Client: The target is an enoyl-CoA hydratase/isomerase from Pseudomonadota, with this sequence: MLRIDRVSPALVRMTIDRPPANALTLDLIQALADTLVRFGEAAEAPAVILTGAGQRFFSAGGDIREIETQADIALPRMRVFHHLLTVLENYRCPLLCAVNGYAVGGALELVLYADYVVASEDARFGFPEINHGLLPAAKGMRQAMNRLGRRVAERLLYSGELVSAPEAQAMGLVDEVVPSQDVQDRARVVAEALRLKDMHLFAAIKRTFNDAPLMTDAQLEARTLSDMQDYLSRAETAAARERFLQRKARQTHD

The starting design is a 64-residue minibinder: MSFLDKLGDVRQLSIARLRELYRKAEAVNERMEADNDVPSTEEEDELVVLFYGYLGGRPELREA

Here is the predicted structure of the unmutated complex.
């Protein structure tokens, strides 16, 4: 089950809650994607904190009971998972993970798309798939390389080993490690701070990071100028409105 | 090293060994389903990750 708690008008916590290990069923994957798409379409899209229920598991990853070795079942589910990764990649406001425990396999792929990761000191991370005759999504493996560098991603993917939260921080996978009881509050504080930034500029930075590997220098220059036209226009509109309101205030006092 | 790291490549384990580990995971899972906050060890948590994340869909493990 996916639980949704509106922490404030600008902040939502999404909790993966499927005992014992918060494994990602097809329904959960679809619910995550559909919910983030709806939030992104709202006029005032919220910052989102993704977390797991309980103290032991953020998520154990894909639910193999649904994936089995049968291709006619497994391939359609992987398409839905790949769609979720694309939705996470393109979420236009801050997306944070509050990693309360184990985050492995498909769950670690979700964490790799977070803009900020707060982890419990007891959290563990890894891609054990090679030890089970499986692979992560190719999109998730590409993200591991983009975020961690190829050498670090190779260590995780080829070994299948789980790493501690301090090791994950040293690798660049995790931004902060805190005591388990502080994970949710710390994620909230960071999410609120990020949500106070200009969300048009936040989204533009993210879009450029996502697009730049496929762009020429000329395309990057065009992107720079288009973004400048946009934020200069918005700045002028805001300045004009402020000048108008100041004249009205002086007229009231005069 | 974590328990899963020490276990190595699970594809090299005998079916008898996998069934033994699965029965342990099943007992842990039953306790956790009865009380989501029940204490557990690193080994117990990692058995749950292994069999309820990666191997739980294999019927031959459940029949043991």

What is the site like?

Consultant: It spans target loops and helices, with packing surfaces at P20, F57, Y102 and H132 and charges at R56, R124 and E161. All structures and outcomes here are computed predictions, not measurements.

Client: Binder E46, in helix 3, packs against and hydrogen-bonds to target Y102, while loop residue G57 grazes target I64, R65 and E68. How would you classify the predicted effect of E46→L with G57→L on binding?

Consultant: Decreased. The candidate has no reliable pose. Losing the hydrogen bond or the flexible glycine could be responsible.

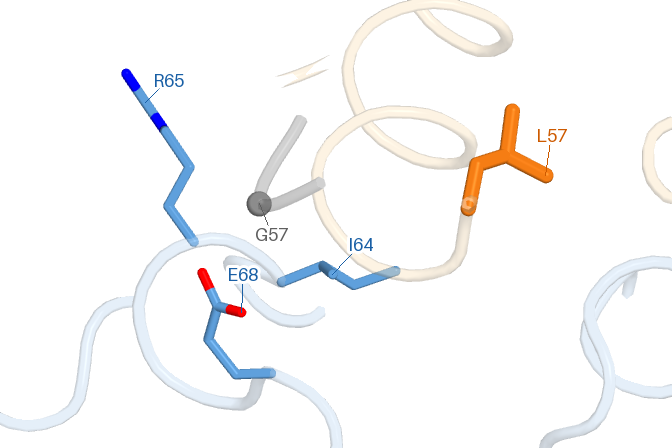
G57→L laid onto the earlier pose near target I64, R65 and E68, with the old side chain gray, the new one orange and target residues blue. Here and below, any dashes link polar atoms that lie close in one sampled model; the text follows the consensus of the predictions, so the two can differ.

Client: Is E46→I alone, at that Y102 contact, predicted to bind more or less avidly than the running best?

Consultant: Less avidly, again with uncertain placement. Both hydrophobic replacements lack glutamate's polar tip, which probably matters beside target Y102.

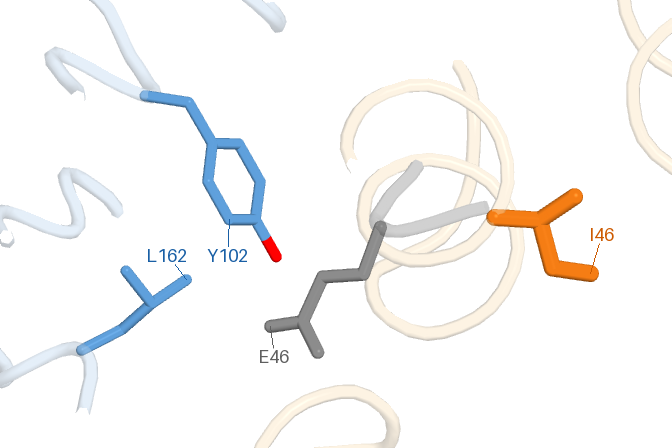
E46→I laid onto the earlier pose near target Y102 and L162.

Client: D5, in helix 1, lies against target E161 and hydrogen-bonds to the L162 backbone. M32, in helix 2, rests on target R56 and F57. What's the verdict on D5→K with M32→F?

Consultant: Indifferent: no real change in predicted binding, so neither is kept. K5 forms a salt bridge with E161 and F32 retains the packing, but binder E46 loses its hydrogen bond to target Y102. These may cancel out.

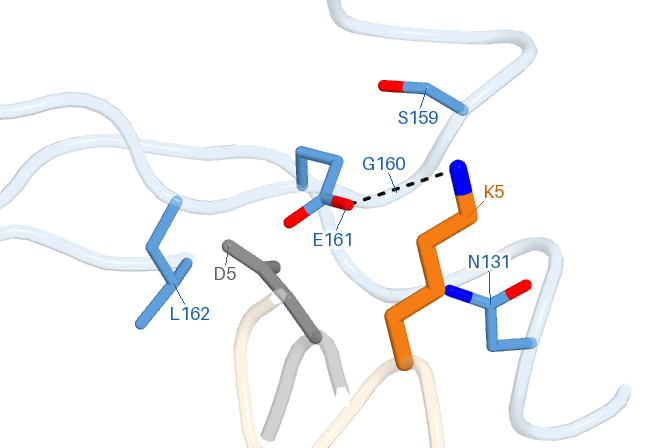
D5→K near target N131, E161 and L162.

Client: In the binder's loops, D37 brushes target Q55 and R56, while Y54 nestles against target I64, P128, E129 and H132 and hydrogen-bonds to the G105 backbone. How do D37→Y and Y54→H affect predicted binding?

Consultant: It decreases, and no dependable pose emerges. Histidine may fill the tyrosine's space poorly, though either edit could be the cause.

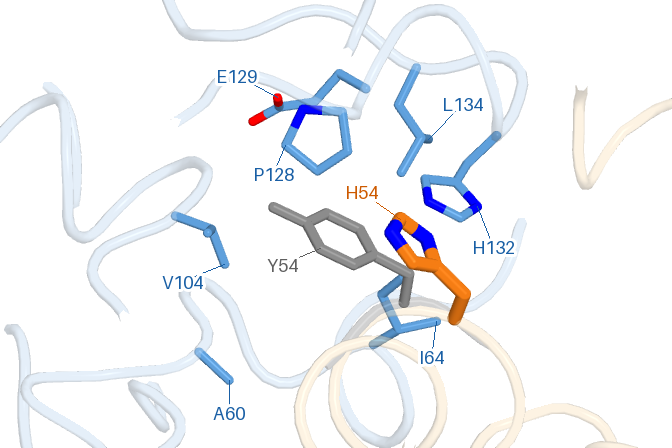
Y54→H laid onto the earlier pose near target I64, P128, E129 and H132.

Client: In helix 3, D45 and V49 both contact target F57 and Y102. D45 also salt-bridges target R56, and V49 meets target A60. Would D45→S with V49→S bind more or less avidly?

Consultant: Less avidly, by prediction, with no settled pose. Two small serines probably leave this aromatic patch poorly covered.

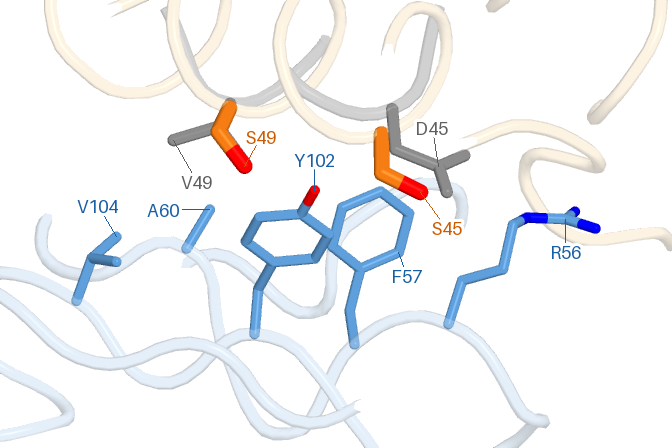
D45→S and V49→S laid onto the earlier pose near target R56, F57 and Y102.

Client: Loop residue G8 skims target N131, and L55, also in a loop, skims target I64 and H132. Your verdict on G8→N with L55→N?

Consultant: Unfavorable: weaker predicted binding and an uncertain pose. Such faint original contacts don't explain it.

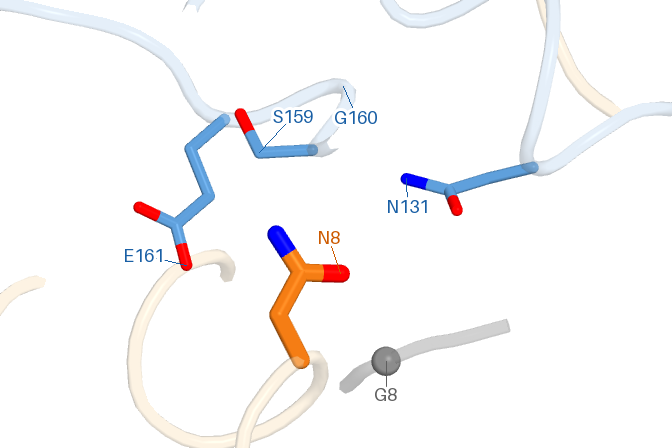
G8→N near target N131, S159, G160 and E161.

Client: E42, in helix 3, salt-bridges target R124, and Y54 sits against target I64 and H132. Classify the expected effect of E42→W with Y54→N.

Consultant: Decreased binding is expected, without a trustworthy pose. Removing the charge pair, the tyrosine ring or both may be costly.

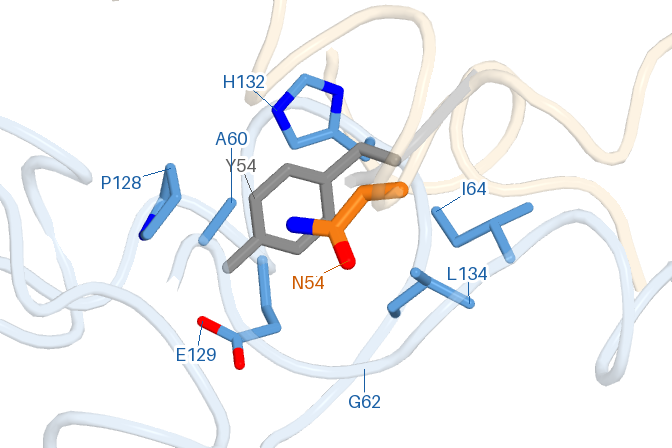
Y54→N laid onto the earlier pose near target I64, P128 and H132.

Client: V48, in helix 3, leans on target P20 and F57, while L55 just reaches target I64 and H132. Is V48→A with L55→K modelled as more or less avid?

Consultant: Less avid, so the start remains the running best. The pose is unresolved, but reduced hydrophobic packing is a plausible cause.

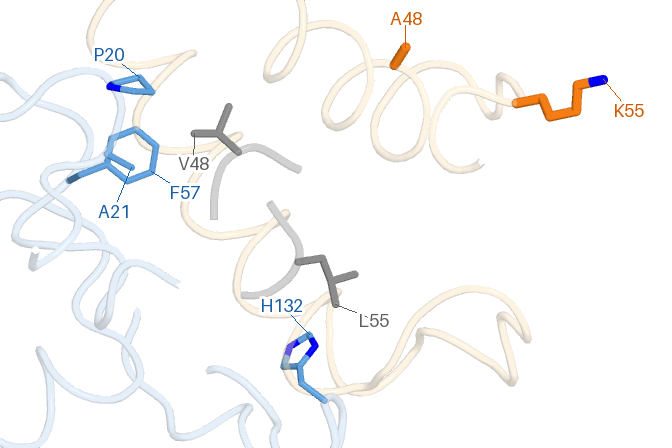
V48→A and L55→K laid onto the earlier pose near target P20, F57 and H132.

Client: What's the verdict on G8→L alone, at the glycine skimming target N131?

Consultant: Favorable: much stronger predicted binding, making this the running best. L8 itself still hardly touches N131. Elsewhere, binder L4 gains packing with target L162, and binder Y52 with target A21 and A23, while binder V10, V48 and V49 lose some. Leucine may act indirectly, changing how the binder sits.

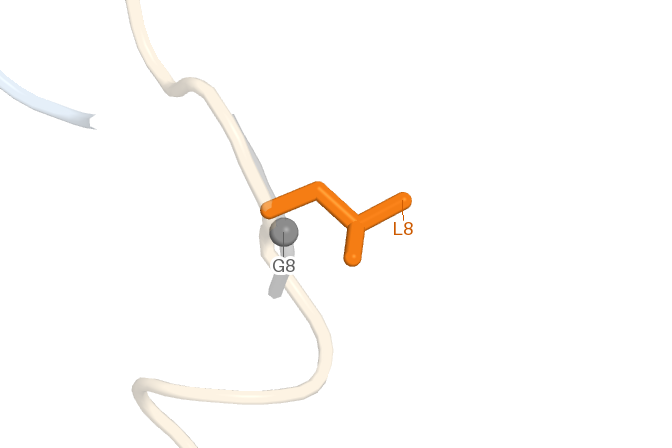
G8→L, with no target residue close enough to draw.

Client: Loop residue N36 now grazes target P19, and F51, in helix 3, grazes target I64 and R65. How would you classify N36→P with F51→Y?

Consultant: Predicted binding increases, and both edits carry forward. The P36 backbone hydrogen-bonds to target R56, as N36 did at the start. Y51 packs against target R65, and binder Y52 reaches target A60. Proline may steady the loop and tyrosine may suit the arginine, but their contributions can't be separated.

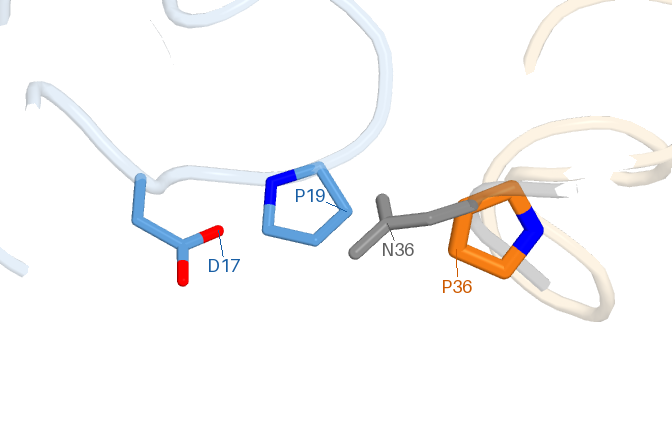
N36→P near target D17 and P19.

Client: Loop residue R11 lies against target H132 and G133, and Y54 now rests on H132. Should R11→D with Y54→F bind more or less avidly?

Consultant: Less avidly, in the prediction. F54 keeps its H132 contact, but D11 only brushes the target. Binder D9 and Y52 lose packing with target N131 and A60, respectively. The new acid or the missing hydroxyl could be responsible.

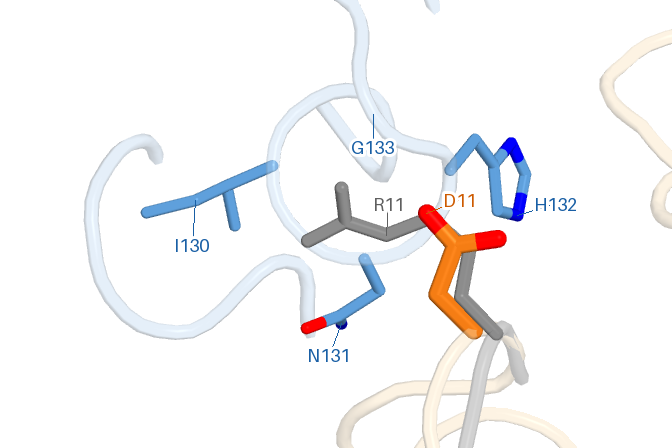
R11→D near target N131, H132 and G133.

Client: D45 salt-bridges target R56 and touches Y102. Your verdict on D45→R?

Consultant: Indifferent: predicted binding is about the same, so D45 stays. R45 packs against target R56, F57 and Y102, and binder V49 gains target V104, while binder S40 loses its hydrogen bond to R56. Added packing may offset the lost salt bridge.

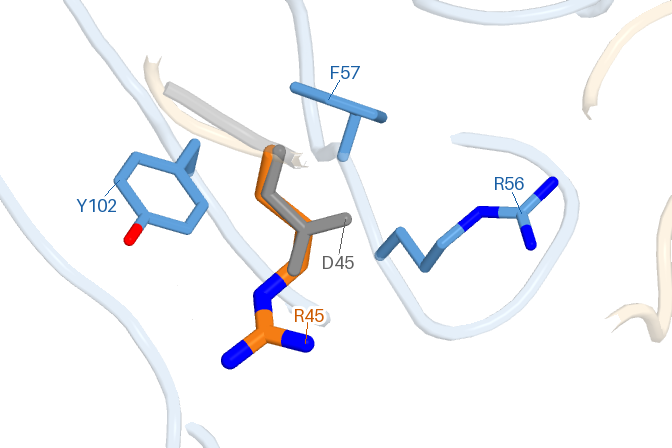
D45→R near target R56, F57 and Y102.

Client: L8 skims target N131, and its loop neighbor V10 shares a backbone hydrogen bond with that residue. What do L8→F and V10→K do to predicted binding?

Consultant: They decrease it. F8 packs against target N131 and H132, but K10 holds no steady contact, and binder D9 and R11 lose their packing. The pair seems to dislodge this loop.

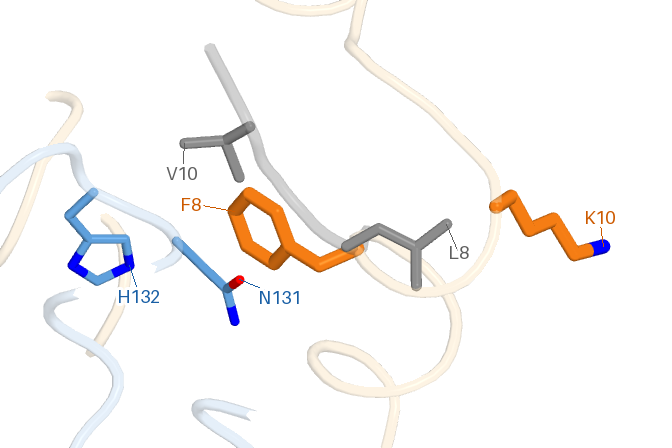
L8→F and V10→K near target N131 and H132.

Client: N29, in helix 2, rests on target P20, while E42 now only brushes target Y102 and R124. Is N29→F with E42→F expected to bind more or less avidly?

Consultant: Far less avidly, with no credible pose. Bulky rings may crowd the interface. Both candidates with an aromatic at position 42 fare worse, though neither isolates that edit.

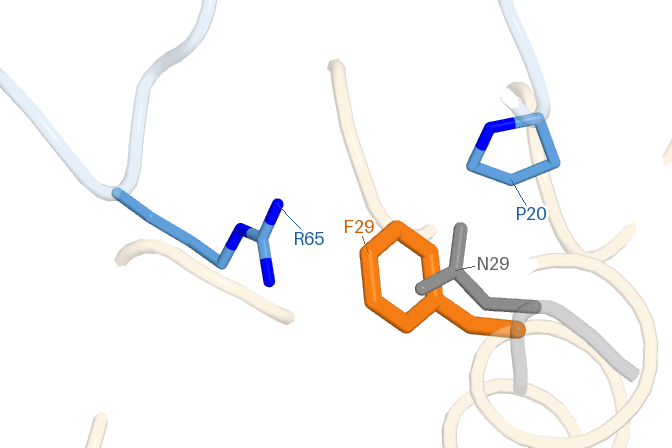
N29→F near target P20 and R65.

Client: L8 barely reaches target N131, and the backbone of loop residue V38 hydrogen-bonds to target R56. What's the verdict on L8→G with V38→A?

Consultant: Favorable: stronger predicted binding, and a new running best. Both positions keep their contacts, which leaves the gain unexplained. Despite its earlier benefit, leucine at position 8 appears dispensable in this setting.

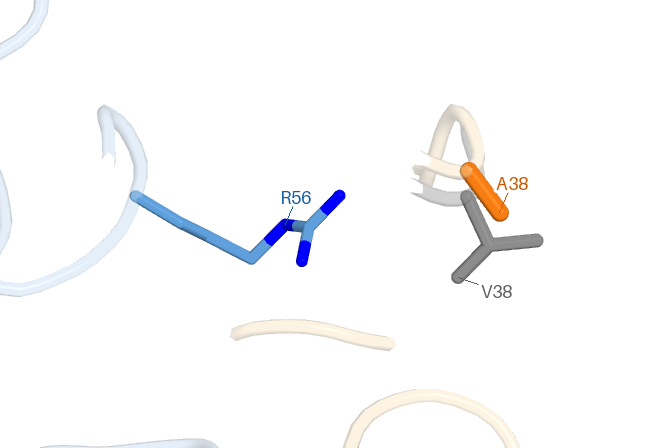
V38→A near target R56.

Client: R11 lies against target H132 and G133, and E33, in helix 2, grazes target P19 and P20. Classify the predicted effect of R11→K with E33→R.

Consultant: Essentially unchanged, so neither is kept. K11 and R33 make the same contacts as their predecessors, probably because lysine resembles arginine and position 33 is peripheral. Binder D9, Y52 and G53 give up some contact at little apparent cost.

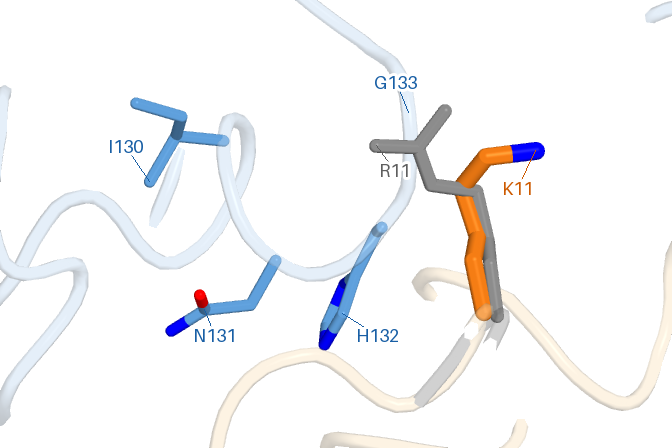
R11→K near target N131, H132 and G133.

Client: Would R11→S alone, at that same contact, bind more or less avidly?

Consultant: About equally avidly, by prediction, so R11 stays. S11 only skims target N131, suggesting that arginine's packing adds little. The earlier loss with R11→D and Y54→F therefore probably involves more than a shorter side chain at 11.

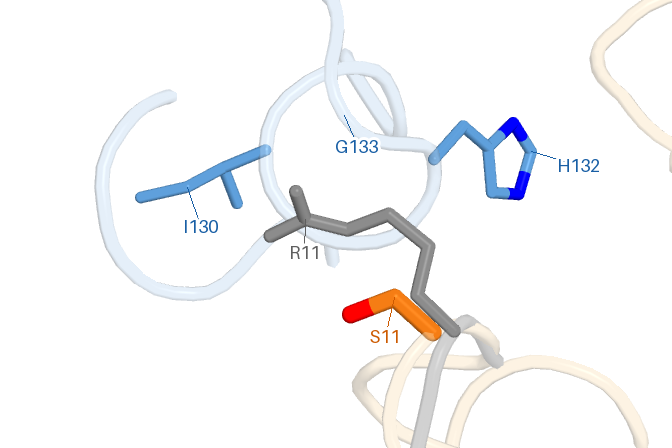
R11→S near target I130, H132 and G133.

Client: Which design is best overall?

Consultant: The one carrying N36→P, V38→A and F51→Y, predicted to bind far better than the start: MSFLDKLGDVRQLSIARLRELYRKAEAVNERMEADPDAPSTEEEDELVVLYYGYLGGRPELREA

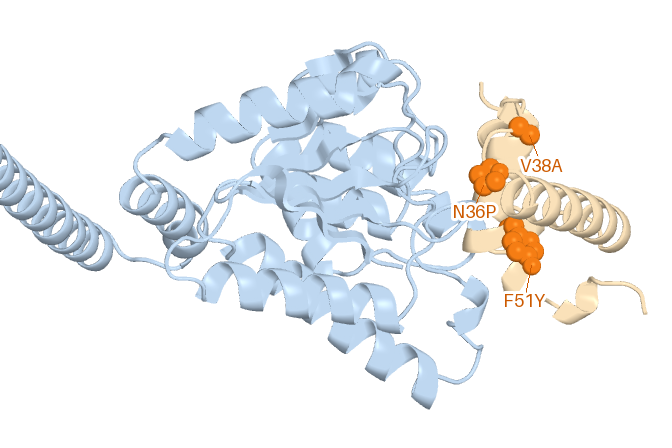
The final complex, with the target pale blue, the binder pale orange and the side chains changed by N36→P, V38→A and F51→Y as orange spheres.

Client: What does this target want from a binder?

Consultant: The predictions favor an interface centered on helix 3. Glutamate at binder position 46 has the most direct support, and in the final model it hydrogen-bonds to target Y102 and joins binder E42 in pairing with target R124. Hydrophobic binder V48 and V49 cover target F57 and Y102. Among the binder's aromatics, Y51 meets target R65, Y52 the patch around target A21 and A60, and Y54 target H132.

The favored loops rely on backbone hydrogen bonds, from binder P36 and A38 to target R56 and from binder V10 to target N131. Binder position 11 tolerates lysine or serine, and 45 tolerates arginine.

The predictions argue against a hydrophobic residue at 46. On the weaker evidence of paired edits, they also discourage aromatics at 29 and 42, smaller side chains at 48 and 49, lysine at 10, and replacing the binder's Y54.